Mutations in a minibinder against a phosphopantetheine-containing protein

The target, a phosphopantetheine-containing protein from Bacillota, or possibly one domain of it: MDSVKIIRNFINENLITFNEDAAFTDEDDIFKLGFVNSLFAMKLLTFIENEFNIKVENEEMELSNFNSVSNIVGFIDRKIKNN

The starting binder, 89 residues long: MKTEKELERERAERRKAQLRFFIQVLYADADNIKEHPENYPPEVPEEMKKALDLIDEIKKIVEYDDSDEELDKYEDLLMKMLEEIAKNA

Backbone model:
């Protein structure tokens, strides 16, 4: 399954949307834009660990790794490749 | 084999890491609520203020690393506050 599509879908399912036109690019910072919240952040870590069978290490829990579709997918790809 | 003591330490360190990550996102939430309070129910800014005050205490505990017991207590309280914020949003 395409990692980018999986991550886009997960974010879309968890949007804090006040507007049907709330759209984001793969490069947009979804936390800074306010499209998701801190509870989503915890759901996201659990989701990617389970979905991609990887472990997010303690030192890797930094917002810069997970603040956009591109950064999340890049993190996942690096974890899979380094395994 | 890891000892029981090593496992407890690893669990505590993971909890601290998760809490640090959560705090980073919470500051982004607070900024959004501050900039656009009209987008949130009126009780959300007040609950966020309480959570931010608690974070200042949590940072002191994490910085000094004095007690896993105190960190557990404040983590539970923070999660409870954020559940209330999510429920009211």
């Amino acid at each position: 399954m395409d990692s980018v599509k999986i991550i886009r879908n997960f974010i879309n399912e968890n949007l804090i949307t006040f507007n049907e036109d709330a759209a984001f690019t793969d490069e947009d910072d979804i936390f800074k834009l306010g499209f998701v919240n801190s509870l989503f952040a915890m759901k996201l870590l659990t989701f990617i660990e389970n979905e991609f069978n990887i472990k997010v290490e303690n030192e890797e829990m930094e917002l810069s790794n997970f603040n956009s579709v591109s950064n999340i997918v890049g993190f996942i790809d690096r974890k899979i490749k380094n395994n | 084999m890891k000892t029981e003591k090593e496992l407890e330490r690893e669990r505590a360190e993971r909890r601290k890491a998760q809490l640090r990550f959560f705090i980073q996102v919470l500051y982004a939430d607070a900024d959004n609520i501050k900039e656009h309070p009209e987008n949130y129910p009126p009780e959300v800014p007040e609950e966020m203020k309480k959570a931010l005050d608690l974070i200042d205490e949590i940072k002191k505990i994490v910085e000094y690393d004095d007690s896993d017991e105190e960190l557990d207590k404040y983590e539970d309280l923070l999660m409870k506050m954020l559940e209330e914020i999510a429920k009211n949003a």

The site is a largely helical surface of the target, where Phe31, Ala41, Met42, Leu45, Met61, Leu63 and Phe66 form a hydrophobic patch. The binder lays its first helix across this patch, between target Glu49 and Asn58 at one end and Asn37 and Ser38 at the other. Every structure and outcome here is a computed prediction, not a laboratory measurement. Each candidate is made from, and compared with, the best design so far, called the parent sequence.

How does Val25Ala rate as a change to the binder?

Result: Beneficial, by prediction. Binder Val25, in the first helix, rests against target Phe31, Ser38 and Ala41. Alanine keeps the first two contacts, and binder Asp29 now packs against target Ser38. The smaller side chain may let the helix sit closer. The mutation is kept.

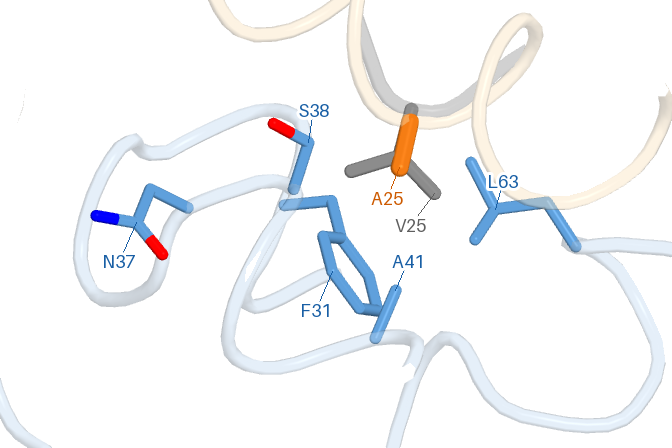
Val25Ala, with the old side chain in gray, the new one in orange, and target Phe31, Asn37, Ser38, Ala41 and Leu63 in blue. Dashes in these pictures mark polar contacts in a single prediction; a bond that most other predictions lack is treated as absent in the text.

Is Ala86Phe worth making?

Result: Probably, yes; a gain in binding is predicted. From the binder's third helix, alanine only grazes target Leu39, whereas phenylalanine lies against both Leu39 and Asn37. Covering the leucine plausibly outweighs a lost contact between binder Gln18 and target Met42. Phe86 joins the parent sequence.

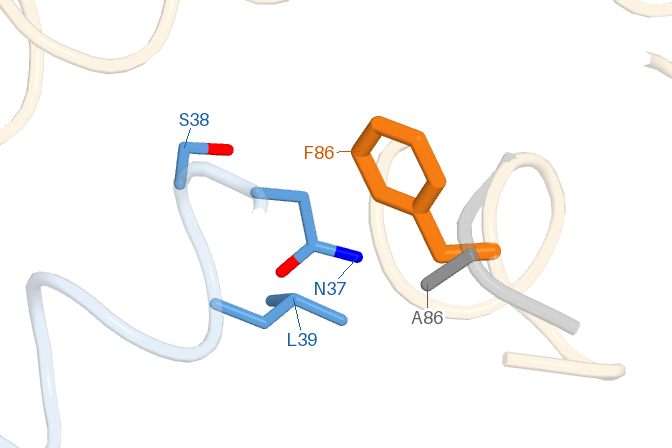
Ala86Phe beside target Asn37, Ser38 and Leu39.

Is Gln18Val likely to strengthen binding?

Result: No, it is predicted to be neutral. Glutamine at this first-helix position touches target Met61, and valine touches Met42 as well. A nonpolar group seems suited to two methionines, yet the added contact brings no clear benefit. Gln18 stays.

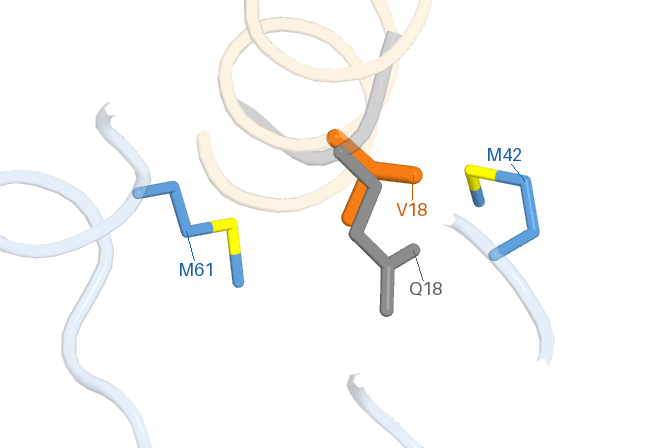
Gln18Val with target Met42 and Met61.

How does Asn32Leu fare against the target, compared with the parent sequence?

Result: About equally, as modelled. Binder Asn32, late in the first helix, hydrogen-bonds to the backbone of target Phe31. Leucine exchanges that bond for packing against target Lys32 and Leu33, while binder Asn39 loses touch with target Phe18. Gains and losses may cancel, and Asn32 remains.

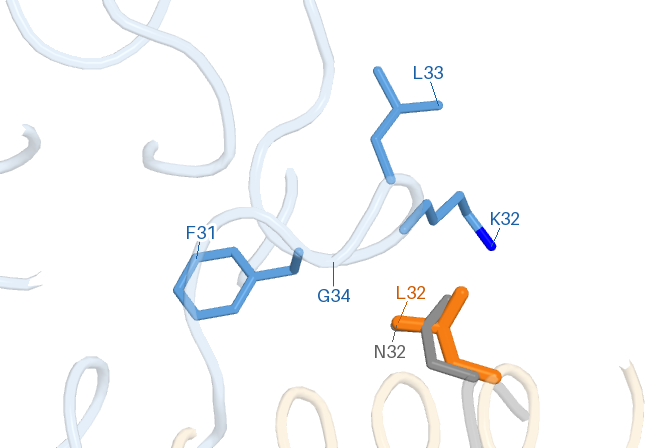
Asn32Leu near target Phe31, Lys32, Leu33 and Gly34.

How would you rate the effect of Met79Leu on binding?

Result: Neutral, by prediction. In the binder's third helix, methionine and leucine both meet target Met42, as might be expected of nonpolar residues of similar size. The parent sequence is unchanged.

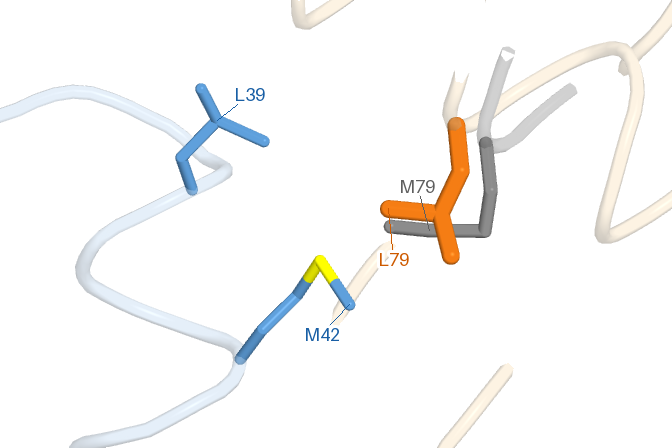
Met79Leu with target Leu39 and Met42.

Would Met79Phe be worthwhile?

Result: Not for binding; no change is expected. The aromatic ring finds no stable contact with the target, so this position's packing against target Met42 disappears. That contact apparently contributes little. Met79 is retained.

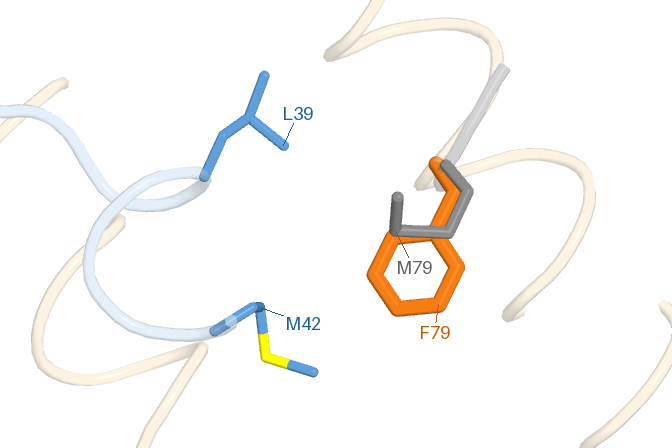
Met79Phe with target Leu39 and Met42.

Should Asp65Ser be expected to tighten binding?

Result: Yes, tighter binding is predicted. Position 65 lies in a binder loop, where neither residue keeps contact with the target. Elsewhere, binder Arg14 gains packing against target Asn58, and binder Leu82 and Glu83 against target Leu39, while binder Leu26 eases away from target Ser38. The effect seems indirect, and the contacts do not reveal its cause. Ser65 is carried forward.

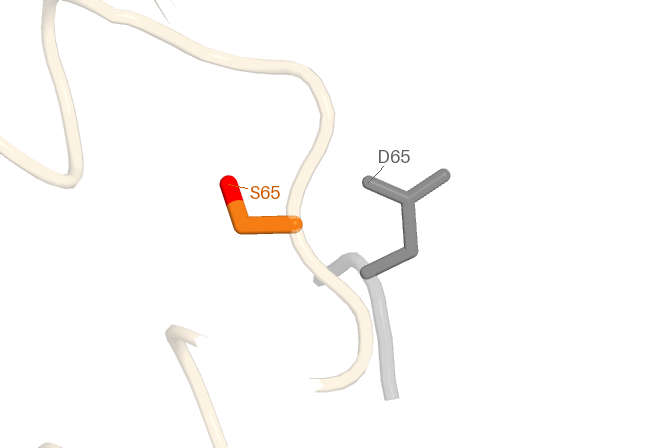
Asp65Ser, with no target residue near enough to be drawn.

How does the Ala89Gln candidate compare with the parent sequence?

Result: It is predicted to fare better. At the binder's C terminus, alanine uses its backbone to hydrogen-bond to target Thr17. Glutamine instead leans on target Ile16 and hydrogen-bonds to Asn37, and binder Tyr40 parts from target Phe18. A longer side chain with an amide tip probably suits this partly polar edge. The mutation is adopted.

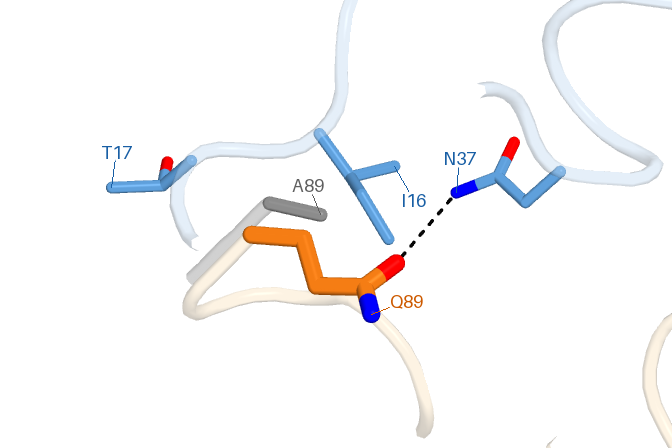
Ala89Gln among target Ile16, Thr17 and Asn37.

How does Ala25Tyr rate as a modification?

Result: Very harmful, by prediction. Tyrosine keeps alanine's contacts with target Phe31 and Ser38 and adds Ala41 and Leu63, the very residues that binder Phe21 now loses. Binder Phe22 shifts from target Ser38 to Ala41, and binder Leu26 meets Ser38. The bulky ring appears to crowd Phe21 out of place, consistent with alanine also outranking valine here. Ala25 stays.

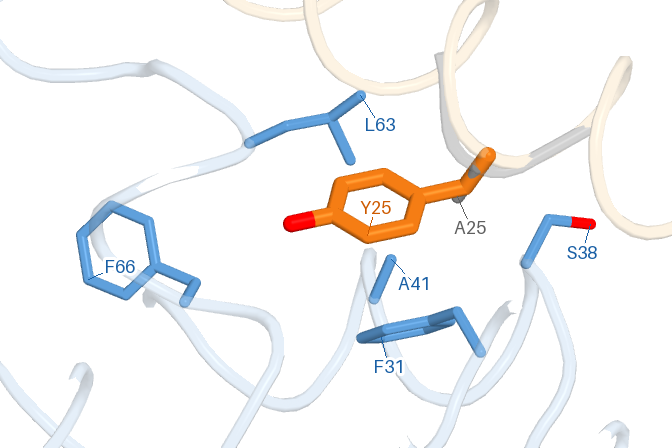
Ala25Tyr with target Phe31, Ser38, Ala41, Leu63 and Phe66.

Is there anything to gain from Glu83Arg?

Result: Not in binding, which is expected to stay about level. Either residue reaches from the binder's third helix to target Leu39, presumably through its nonpolar stem, which would explain why charge matters little. Binder Met79 picks up target Leu39, and binder Glu75 loses target Met42. The mutation is set aside.

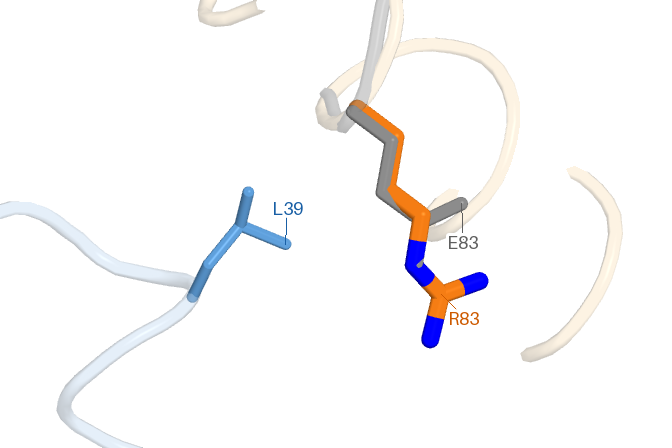
Glu83Arg next to target Leu39.

Is Ala17Ile likely to improve binding?

Result: No, it is predicted to weaken it. Alanine in the binder's first helix sits against target Asn58. Isoleucine also reaches target Met61, while binder Glu75 loses target Met42. A branched side chain may fit poorly beside the polar asparagine, though the contacts do not settle the cause. Ala17 remains.

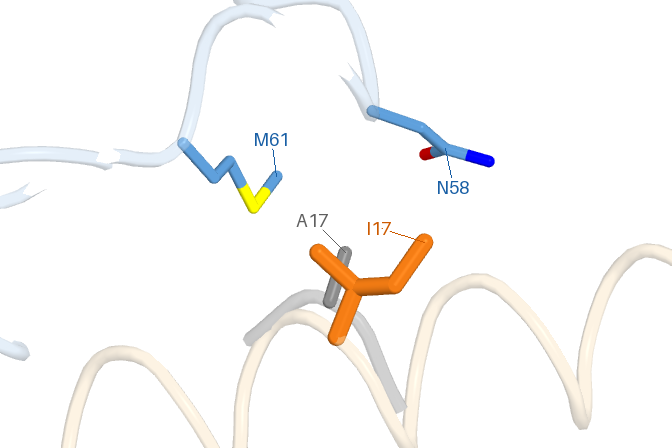
Ala17Ile beside target Asn58 and Met61.

How does Phe21Lys fare relative to the parent sequence?

Result: Far worse, as modelled. Binder Phe21, midway along the first helix, nestles among target Ala41, Leu45, Met61, Glu62, Leu63 and Phe66. With lysine, the binder cannot be placed reliably on the target. The likely reason is that a mostly hydrophobic pocket loses its ring and is offered a charge that is costly to bury. Phe21 is retained.

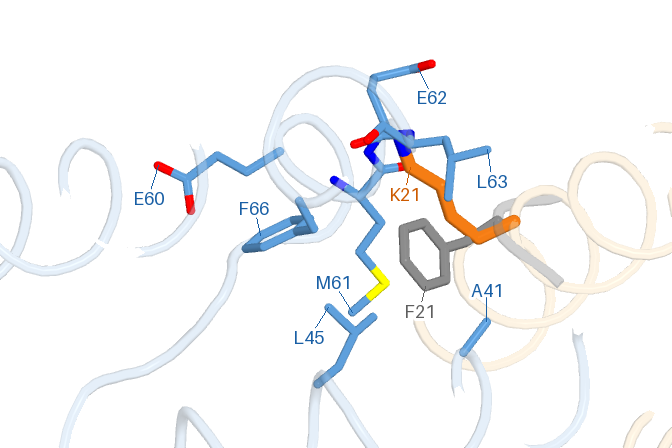
Phe21Lys laid onto the parent's pose, with target Ala41, Leu45, Met61, Glu62, Leu63 and Phe66.

How would you rate Leu26Val?

Result: Beneficial, by prediction. Both side chains at this first-helix position merely brush target Ser38. Around them, binder Phe22 moves from target Ser38 to Ala41, and target Met42 gains binder Leu78 and Leu82 while losing Glu75. The shorter residue may let the first and third helices settle into better hydrophobic packing. Val26 enters the parent sequence.

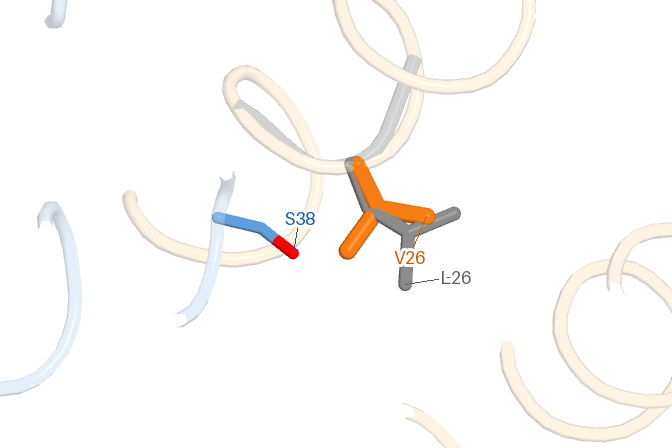
Leu26Val near target Ser38.

Is Asn39Ile worth adding?

Result: Not for binding; no change is expected. This binder loop position touches target Phe18 with either residue, and the candidate loses the contacts of binder Leu78 and Leu82 with target Met42. A more hydrophobic partner for the ring offers no net advantage, so Asn39 stays.

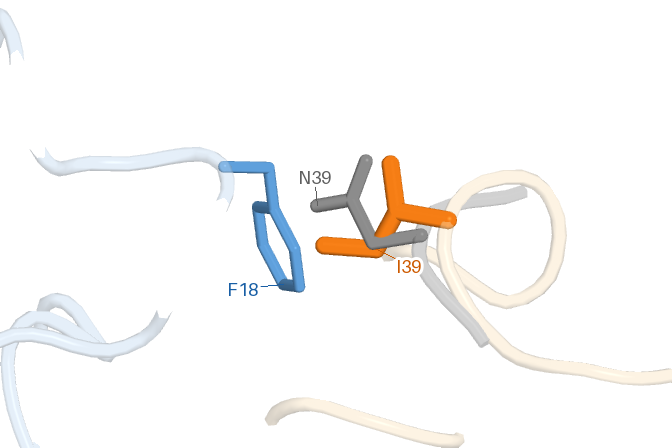
Asn39Ile beside target Phe18.

Is Ala28Ile likely to strengthen binding?

Result: No, the prediction is neutral. Alanine in the binder's first helix contacts target Phe31, and isoleucine extends to target Lys32 and Leu63 too. There seems to be room for bulk here but little reward for it. Ala28 is kept.

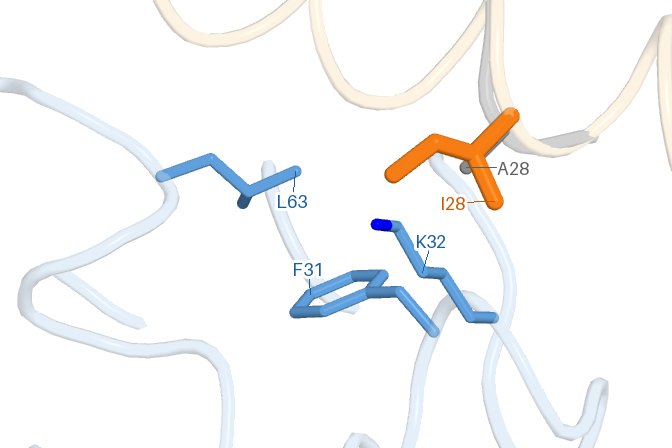
Ala28Ile with target Phe31, Lys32 and Leu63.

How does Met79Leu fare now that the parent sequence includes Ser65, Gln89 and Val26?

Result: About equally again, as modelled. Leucine preserves the contact with target Met42, although binder Leu78 and Leu82 lose theirs. Since that loss costs little, those contacts alone are unlikely to explain the benefit of Val26. Met79 stays.

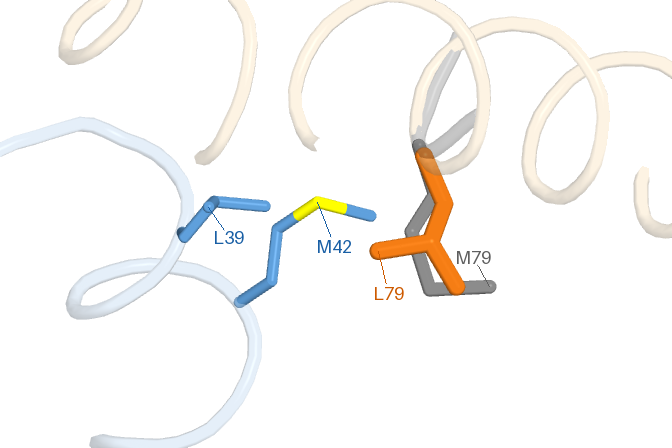
Met79Leu alongside target Leu39 and Met42.

The best design overall carries Val25Ala+Leu26Val+Asp65Ser+Ala86Phe+Ala89Gln. It ranks far above the start, and its interface is predicted with confidence.

Its sequence: MKTEKELERERAERRKAQLRFFIQAVYADADNIKEHPENYPPEVPEEMKKALDLIDEIKKIVEYSDSDEELDKYEDLLMKMLEEIFKNQ

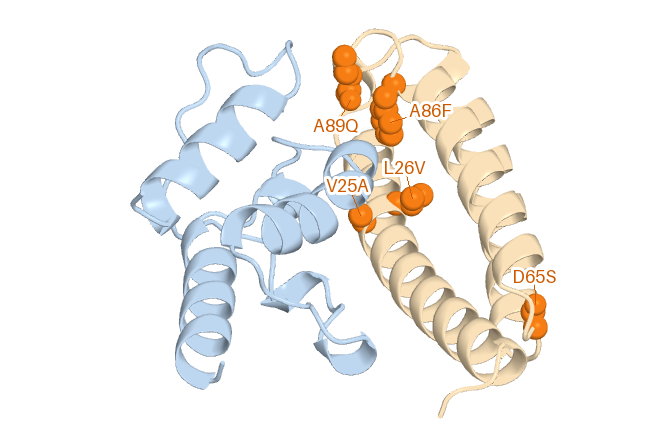
The whole final complex, with the target in pale blue, the binder in pale orange and the side chains that differ from the start as orange spheres.

Against this target, the predictions favor a first helix that places a large hydrophobic side chain, Phe21, in the pocket lined by target Ala41, Leu45, Met61, Leu63 and Phe66, with binder Phe22 alongside on target Ala41 and Met42. Nearby binder positions do best with the smaller residues tried: alanine at 17 and 25, and valine at 26. Polar contacts frame this core, including a salt bridge from binder Arg14 to target Glu49 and hydrogen bonds from binder Gln24 to target Glu62 and from binder Asp29 to target Ser38, although no candidate tests them.

Beyond that helix, the predictions favor an aromatic ring at binder position 86 over target Leu39, glutamine at 89 reaching target Ile16 and Asn37, and serine rather than aspartate at 65, away from the interface. Binder positions 18, 28, 32, 39, 79 and 83 accept the mutations tried without clear gain. The changes to avoid are lysine at 21, a bulky ring at 25 and, less severely, isoleucine at 17. A side chain that touches more of the target does not necessarily improve predicted binding, especially if it takes contacts away from Phe21.